# Side-chain edits at the interface of a nanobody and a peptidylprolyl isomerase

The site on this peptidylprolyl isomerase posed a mixed chemical problem: a pocket lined with aromatic and aliphatic side chains, bordered by charged residues and a proline-rich loop. A binder had to cover the nonpolar surface while accommodating the polar groups around it. Every structure and outcome described here was computed, not measured in an assay.

Target sequence: KSPMIGDRVYVHYTGRLLNGKKFDSSLDRKEPFVFNVGKGQVIKAWDIGVCSMLKGEVCLMLCKPEYAYGSSGSPPKVPPNATLVFEKMVGL

Starting nanobody (VHH) sequence: QVKLEESGGGLVQAGGSLRLSCAASGRSFGIYDMGWFRQTPGKERELVAAIGWGGDTTHYADSVKGRFTISRDNAKSTVYLQMNSLKPEDTAVYYCAAEQLPAPYAYWGPGTQVTVSS

Computed backbone of the complex, before any changes:
């Protein structure tokens, strides 16, 4: 089953820059990231992409800057105009 | 969920120093990246300094590099901004904010006024 708008989802992920450098991981914090889908609580790529995932599915998501942090980035971890790669697994 | 409250603002002469503190309440402070933002009337909030949840990665806006230092004490759930060599253009409301990627900064304090007189 895929999440619907408004659903509370639990996601384990690892995020990397195109050069392979890890910038964040829920596994390093030893707990999943939790948010409500489609509510602007996360970058656009995540609101869009999580709706297409099945529970337990592992997905590799390539996120252009327009759907991530744009020209501003999120320093220090995400530079301006960065394409991001997320490996994600959705639990419900 | 985290609640943030800034302190340490006030009036200071150009060339002077202030230290801002941001006290956090909540059980998860140590997993948040923290930032200091500032805002003048009619402008968007701008990021001044940021520090990663591990405490060893920092970022500064070009306008404050060499003058401001961000630090955090996770045991006390507090983030600091040491502001040296202050200029009138540093006058603004300063906000403490918390972020957990991939979310944007979602938690904000009410702000503290810093006024630098010439």
């Amino acid at each position: 089953k895929s999440p619907m708008i408004g659903d509370r989802v639990y996601v384990h992920y690892t995020g990397r820059l195109l050069n392979g450098k890890k910038f964040d991981s829920s596994l390093d914090r030893k707990e999943p990231f939790v948010f409500n889908v489609g509510k602007g609580q996360v970058i656009k790529a995540w609101d869009i992409g999580v709706c297409s995932m099945l529970k337990g599915e592992v997905c590799l998501m390539l996120c252009k800057p327009e759907y991530a942090y744009g020209s501003s980035g999120s320093p220090p971890k995400v530079p301006p105009n960065a394409t991001l790669v997320f490996e994600k697994m959705v639990g419900l | 969920q985290v609640k943030l409250e800034e302190s340490g603002g006030g009036l200071v002469q150009a060339g002077g120093s202030l230290r801002l503190s941001c006290a956090a309440s909540g059980r998860s402070f140590g997993i948040y990246d923290m930032g200091w933002f500032r805002q003048t009337p009619g402008k968007e909030r701008e990021l001044v300094a940021a520090i990663g949840w591990g405490g060893d990665t920092t970022h500064y806006a070009d306008s404050v590099k060499g003058r401001f230092t961000i630090s955090r004490d996770n045991a006390k759930s507090t983030v600091y901004l040491q502001m040296n060599s202050l200029k009138p253009e540093d006058t603004a409301v300063y906000y403490c904010a918390a972020e957990q990627l991939p979310a944007p900064y979602a938690y904000w304090g009410p702000g503290t006024q810093v006024t630098v007189s010439s």

Residues were numbered sequentially along each chain, not by an antibody scheme. At the start, the binder's CDR3 placed L101 and P102 in the pocket, while CDR1 and CDR2 met target R29 and the P75–K77 loop. Each candidate was made from, and compared with, the parent, meaning the best design up to that point.

## 1. P102->E

The CDR3 edit P102->E lowered predicted affinity and was dropped. The proline had rested against target Y13, F33, V42, I43 and W46, with backbone hydrogen bonds to I43 and Y69. With glutamate, the binder could not be placed reliably. Burying a carboxylate in so nonpolar a pocket was probably costly.

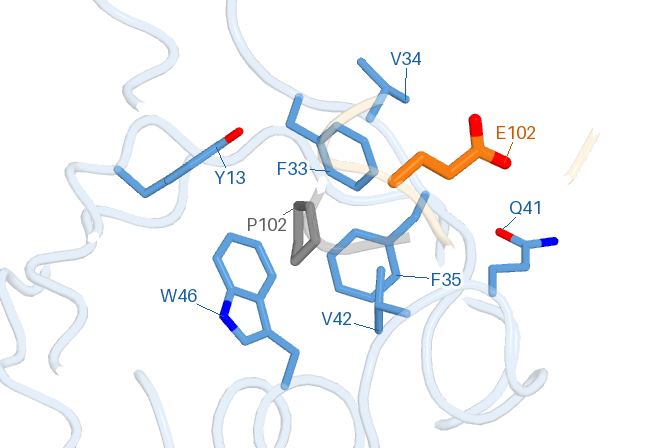
P102->E laid onto the parent's pose, with the old side chain gray, the new one orange, and target residues including Y13, F33, V42 and W46 blue. Throughout, dashed lines are the polar contacts of just the one model drawn; some don't hold up in repeat predictions, and the text doesn't count them.

## 2. G52->W

G52->W, in CDR2, ranked worse, and the parent stood. The glycine had made no consistent contact with the target, and the candidate had no dependable binding geometry. Tryptophan added considerable bulk, but the contacts did not reveal why it hurt in this parent.

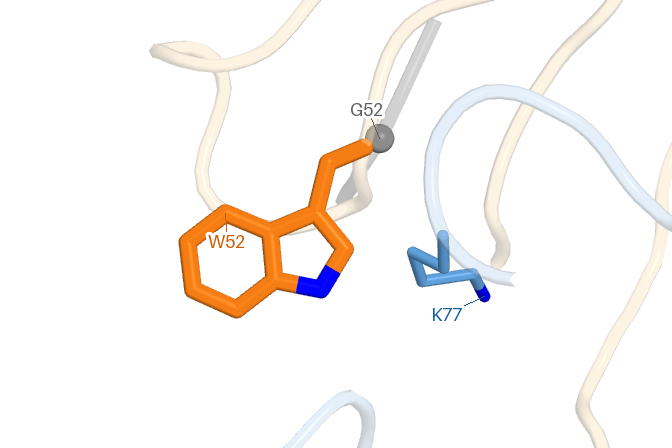
G52->W beside target K77.

## 3. P102->S and P104->V

Together, P102->S and P104->V gave a predicted loss and were discarded. Binder P102 had filled the pocket, whereas P104 had only grazed target Q41 and V42. The new complex was too uncertain to interpret. Replacing the nonpolar ring at 102 with a small polar group was a plausible cause, although the two edits were not separated.

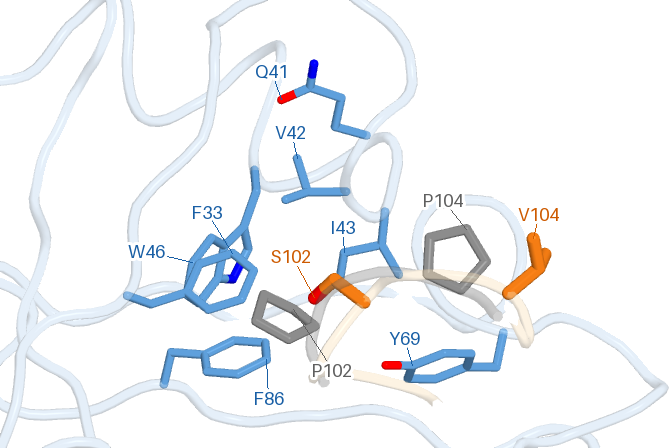
P102->S and P104->V with target residues including F33, Q41, V42 and W46.

## 4. L101->Y

With L101->Y in CDR3, predicted affinity was higher, and the candidate became the parent. Tyrosine kept leucine's backbone hydrogen bond to target Y13 and its packing against F23, D24, Y69 and K77. It also reached target S74 and V78 and hydrogen-bonded to the backbone of S74 and K77. Elsewhere, binder D33 gained contact with target P76, and binder A50 with target P75 and P76. A ring tipped with a hydroxyl appeared to suit a nonpolar recess ending in polar backbone groups.

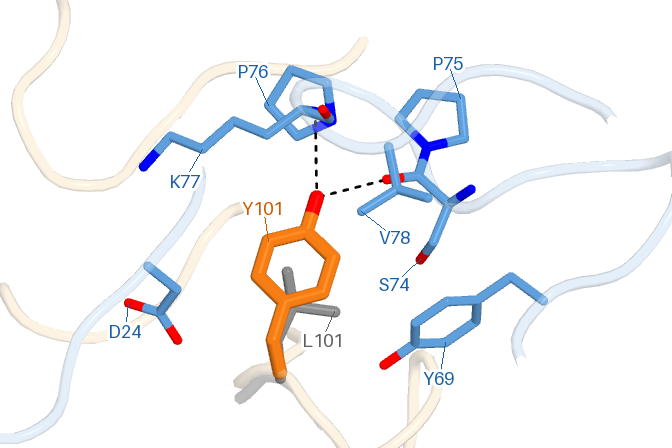
L101->Y with target D24, Y69 and the S74–V78 loop.

## 5. I31->T

The CDR1 edit I31->T came out ahead in the prediction and was carried forward. Both side chains lay against target R29, so the contacts did not explain the gain. A smaller, more polar residue may simply have been better suited to this charged edge of the site.

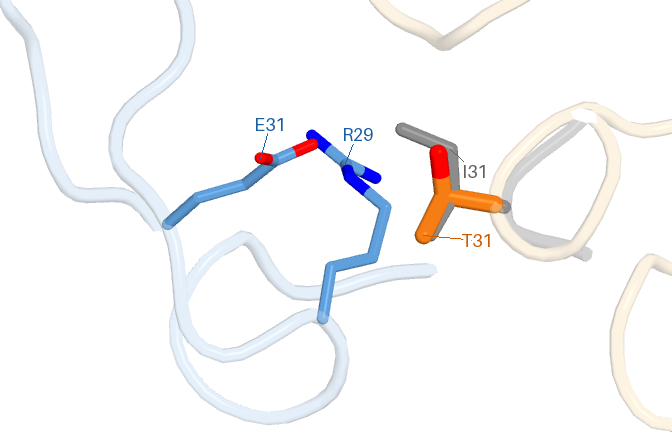
I31->T near target R29 and E31.

## 6. Y101->I

Y101->I was expected to hurt binding, so tyrosine stayed. Isoleucine retained the backbone hydrogen bond to target Y13 but packed only against F23 and K77, and the bonds to the S74 and K77 backbone disappeared. Binder D33 and A50 lost their contacts with the target's loop prolines. Binder T31 gained a hydrogen bond to target E31, while binder D33 approached the like-charged target D24. The shorter, branched side chain seemed unable to span the recess.

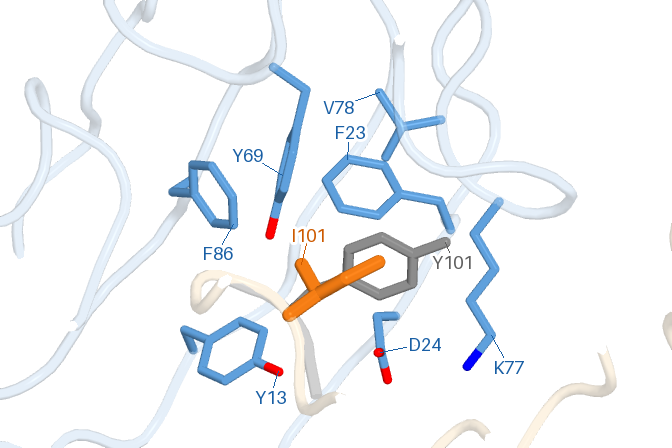
Y101->I among target residues including Y13, F23, D24 and K77.

## 7. P104->R

A predicted loss followed P104->R, which was not kept. Proline had lightly brushed target Q41, V42 and Y69, whereas arginine packed against Y69 and hydrogen-bonded to the backbone of target A68. These added contacts did not account for the result. The cost of ordering a long side chain and partly desolvating its charge may have outweighed them.

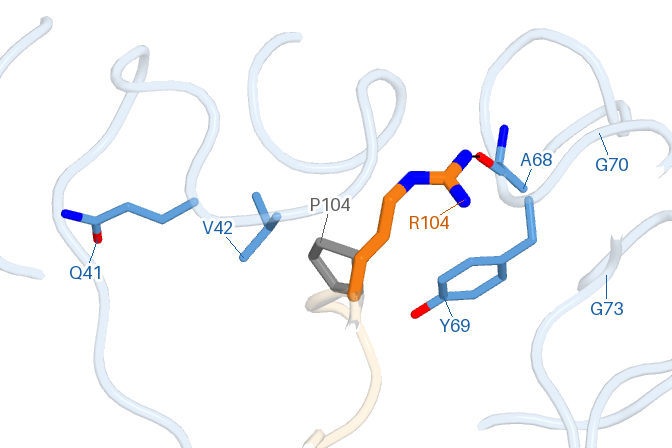
P104->R with target residues including Q41, V42, A68 and Y69.

## 8. Y101->L and A103->S

The candidate combining Y101->L and A103->S ranked far worse and was set aside. Leucine gave up tyrosine's hydrogen bonds to the target loop and its packing against target D24, S74 and V78. Binder D33 and A50 again lost the loop prolines. Serine kept alanine's backbone bond to target Y69, adding contact with target F33 and a hydrogen bond to the Q41 backbone. The losses at 101 offered a likely explanation, but a cost from serine could not be excluded.

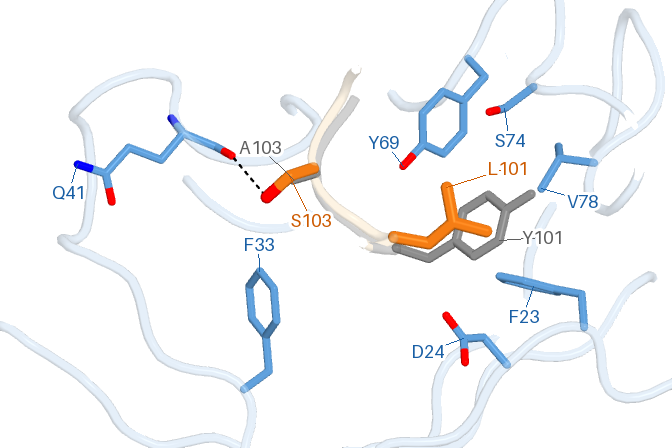
Y101->L and A103->S with target residues including D24, F33, Q41, Y69 and S74.

## 9. T31->H and P102->T

Predicted affinity was far lower with T31->H and P102->T, and neither was retained. In the parent, binder T31 had touched target R29, and binder P102 had nestled among target Y13, F33, V42, I43, W46 and F86. The candidate yielded no trustworthy arrangement. This matched the earlier replacements of P102 and suggested a need for proline's rigid, nonpolar ring, although histidine's share was unknown.

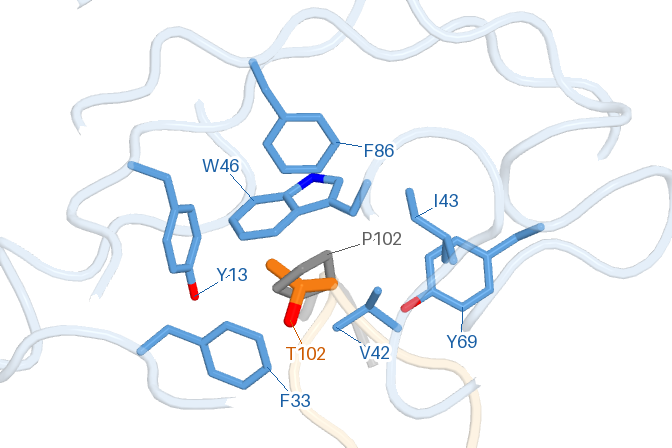
P102->T among target residues including Y13, F33, I43, W46 and F86.

## 10. D33->F and Y105->V

Pairing D33->F in CDR1 with Y105->V in CDR3 produced a large predicted loss, leaving the parent unchanged. Binder D33 had lain against target P76 and K77 and formed a salt bridge with the lysine. Binder Y105 had hydrogen-bonded to the backbone of target P75. No reliable complex emerged. Neither new side chain could supply those polar interactions, so either edit might have been responsible.

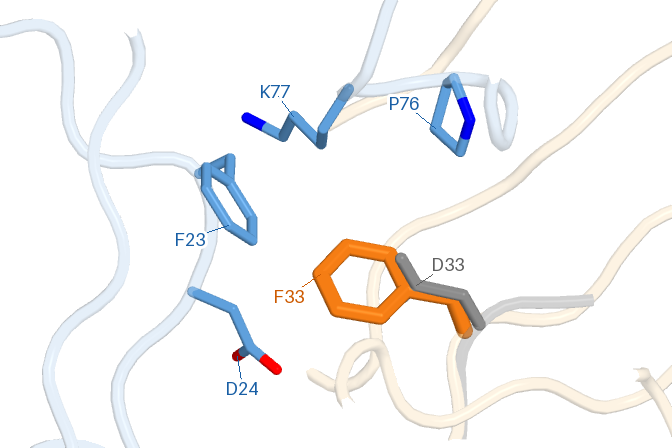
D33->F near target F23, D24, P76 and K77.

## 11. D33->L

On its own, D33->L came out far behind in the prediction and was rejected. Aspartate had paired with target K77 and touched P76, but with leucine the binder's position became uncertain. Because the two side chains are similarly branched, the result suggested that this spot favored a small polar or charged group over a hydrophobic one.

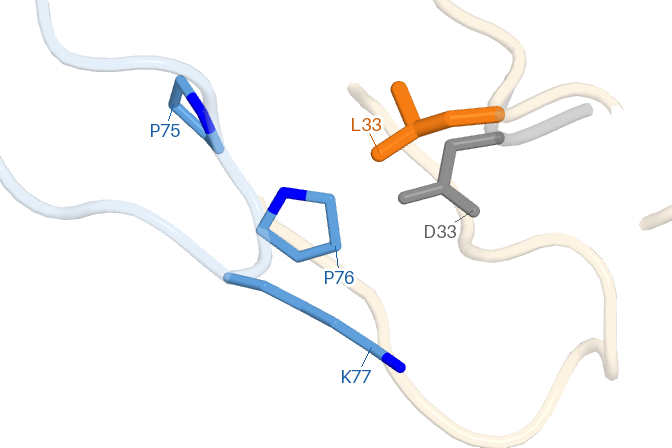
D33->L beside target P75, P76 and K77.

## 12. E99->Q

The CDR3 edit E99->Q was expected to help binding and joined the parent. Glutamine preserved the hydrogen bond to target S74 and added one to the backbone of P75. An amide can donate a hydrogen bond to a backbone carbonyl, which a carboxylate cannot, and this probably contributed to the gain.

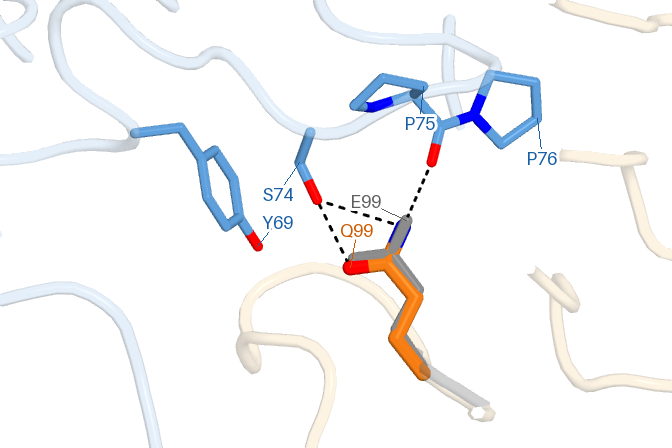
E99->Q with target Y69, S74, P75 and P76.

## 13. Y101->F

Y101->F ranked worse and was not adopted. Phenylalanine packed against the same target residues as tyrosine and kept the backbone bond to target Y13. It lacked the hydrogen bonds to the S74 and K77 backbone, and binder Q99 lost its bond to target P75. Since the edit removed only the hydroxyl, that group appeared to contribute beyond the ring's packing.

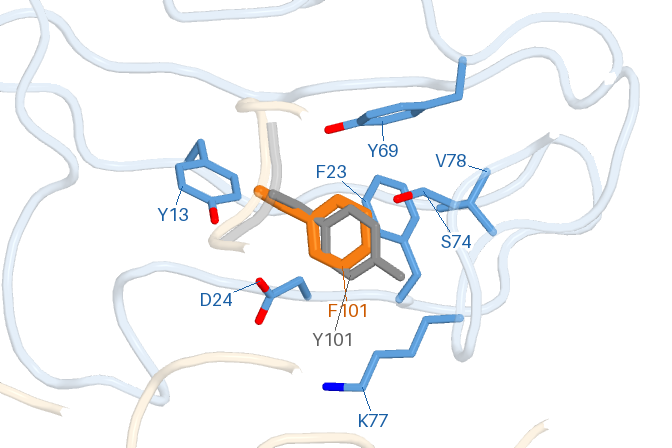
Y101->F among target residues including F23, Y69, S74 and K77.

## 14. T31->Q and W53->E

T31->Q with W53->E lowered predicted affinity, and both were dropped. Glutamine stayed against target R29 and added a hydrogen bond to target E31. In CDR2, glutamate exchanged tryptophan's packing against target D28 and R29 for a salt bridge with K77. Binder T57 lost contact with that lysine, and binder Q99 lost its bond to target P75. The new polar pairs may not have repaid the loss of a broad aromatic surface, but neither edit was tested alone.

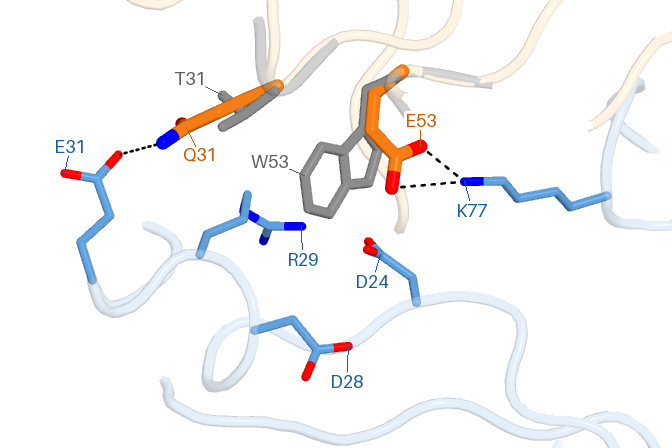
W53->E and T31->Q with target D24, D28, R29, E31 and K77.

## 15. Y101->L

The reversion Y101->L, this time alone, gave a predicted loss, and the parent held. Leucine still touched target F23, D24, Y69 and K77, but it neither reached S74 and V78 nor bonded to the loop backbone. Binder T57 and Q99 lost their links to target K77 and P75, respectively. New contacts from binder D33 to target K77 and from binder W53 to target D24 apparently did not compensate.

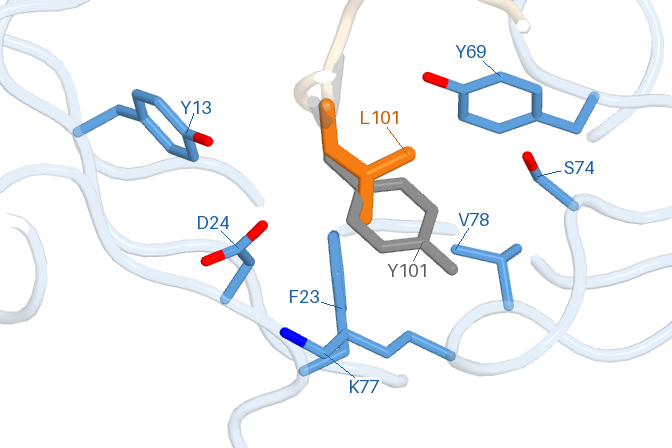
Y101->L among target residues including F23, D24, S74, K77 and V78.

## 16. Q100->D and Y101->T

With Q100->D and Y101->T, the candidate fell far behind in the prediction and was discarded. Where glutamine had leaned on target R29, aspartate formed a salt bridge with it and touched target F33. Threonine kept the backbone bond to target Y13 but packed only against F23 and D24. Among other shifts, binder T57 and Q99 again lost contacts with the target loop. An underfilled recess at 101 plausibly outweighed the new salt bridge, though aspartate's own effect remained unresolved.

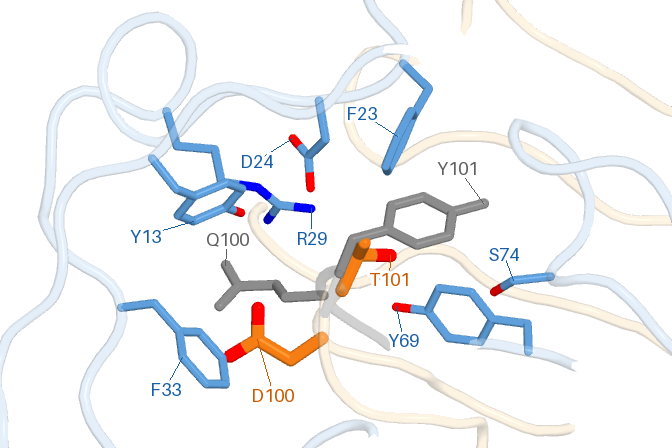
Y101->T and Q100->D with target residues including F23, D24, R29 and F33.

## 17. Y105->L

Predicted affinity dropped sharply with Y105->L, so the parent was retained. Tyrosine had hydrogen-bonded to the backbone of target P75, and the leucine candidate could not be positioned with confidence. The missing bond was one possible cause, and the ring may also have supported the shape of CDR3.

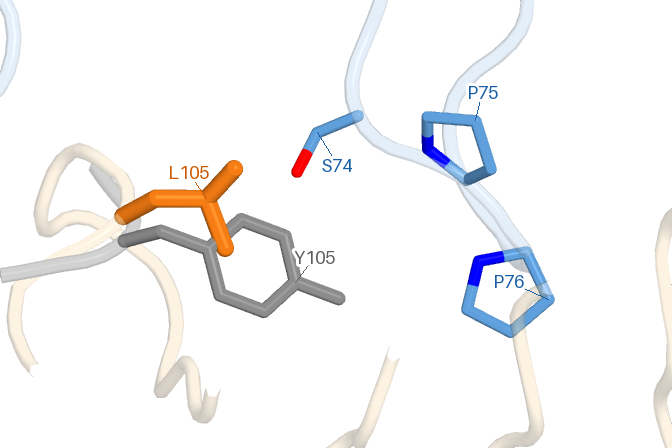
Y105->L beside target S74, P75 and P76.

## 18. G52->W and P104->F

G52->W together with P104->F ranked better, and both were kept. Glycine had only skimmed target P76 and K77, whereas tryptophan packed against K77. Phenylalanine turned proline's glancing contacts into packing against target Q41, V42, I43 and Y69. Binder W53 and T57 gained hydrogen bonds to target D24 and K77, respectively. In exchange, binder D33 lost its salt bridge, binder T57 its contact with target P76, and binder Q99 its bond to target S74.

The added aromatic packing probably outweighed these losses. G52->W alone had hurt in the starting design, but the parent had since changed and P104->F was never tried alone, so neither edit could be given the credit.

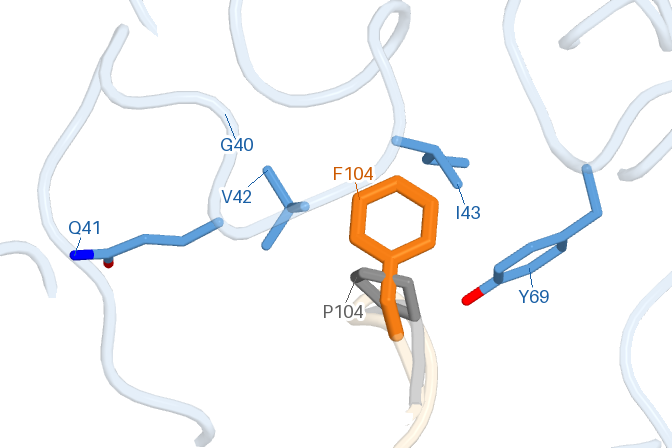
P104->F with target G40, Q41, V42, I43 and Y69.

## The final design

Candidate 18 was the best design overall and ranked far better than the start, with a confidently predicted interface. It carried I31->T, G52->W, E99->Q, L101->Y and P104->F.

Final sequence: QVKLEESGGGLVQAGGSLRLSCAASGRSFGTYDMGWFRQTPGKERELVAAIWWGGDTTHYADSVKGRFTISRDNAKSTVYLQMNSLKPEDTAVYYCAAQQYPAFYAYWGPGTQVTVSS

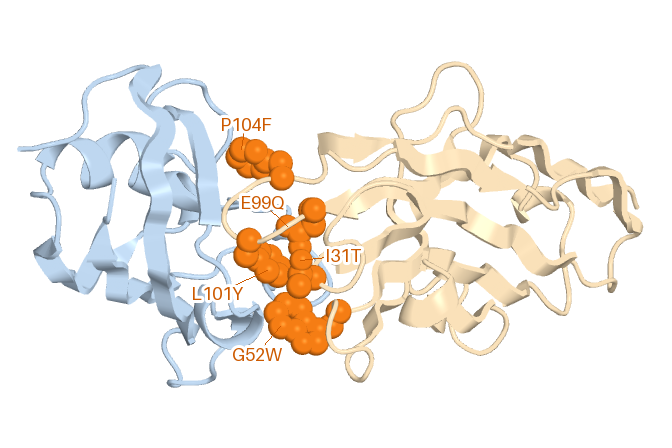
The whole final complex, with the target pale blue, the binder pale orange, and side chains that differ from the start as orange spheres.

## What the predictions favored

The predictions favored an interface centered on binder positions 101 and 102. Proline at 102 suited the pocket around target W46, and every candidate that put a polar or charged residue there fell behind. Position 101 called for tyrosine, apparently for both its ring and its hydrogen bonds to the backbone of target S74 and K77. Phenylalanine, leucine and isoleucine each ranked below it.

Around this core, the predictions favored binder Y105, bonded to the target P75 backbone, and a neutral amide over an acid at 99. Threonine was preferred to isoleucine at binder position 31. Aspartate was strongly preferred to leucine at 33, although the final design lacked its salt bridge and placed it near target D24, so ion pairing may not have been its whole role. Aromatic residues at binder positions 52 and 104 were favored as a pair, alongside W53 against target D28 and R29.

The changes to avoid were replacing P102, shortening Y101 or removing its hydroxyl, and putting aliphatic residues at binder positions 33 or 105. Candidates with a new charge at 53, 100 or 104 also ranked worse despite gaining a salt bridge or hydrogen bond, though only the edit at 104 was tested alone. Overall, the predictions favored a well-filled nonpolar pocket, with neutral hydrogen-bonding groups directed at the backbone of the adjoining target loop.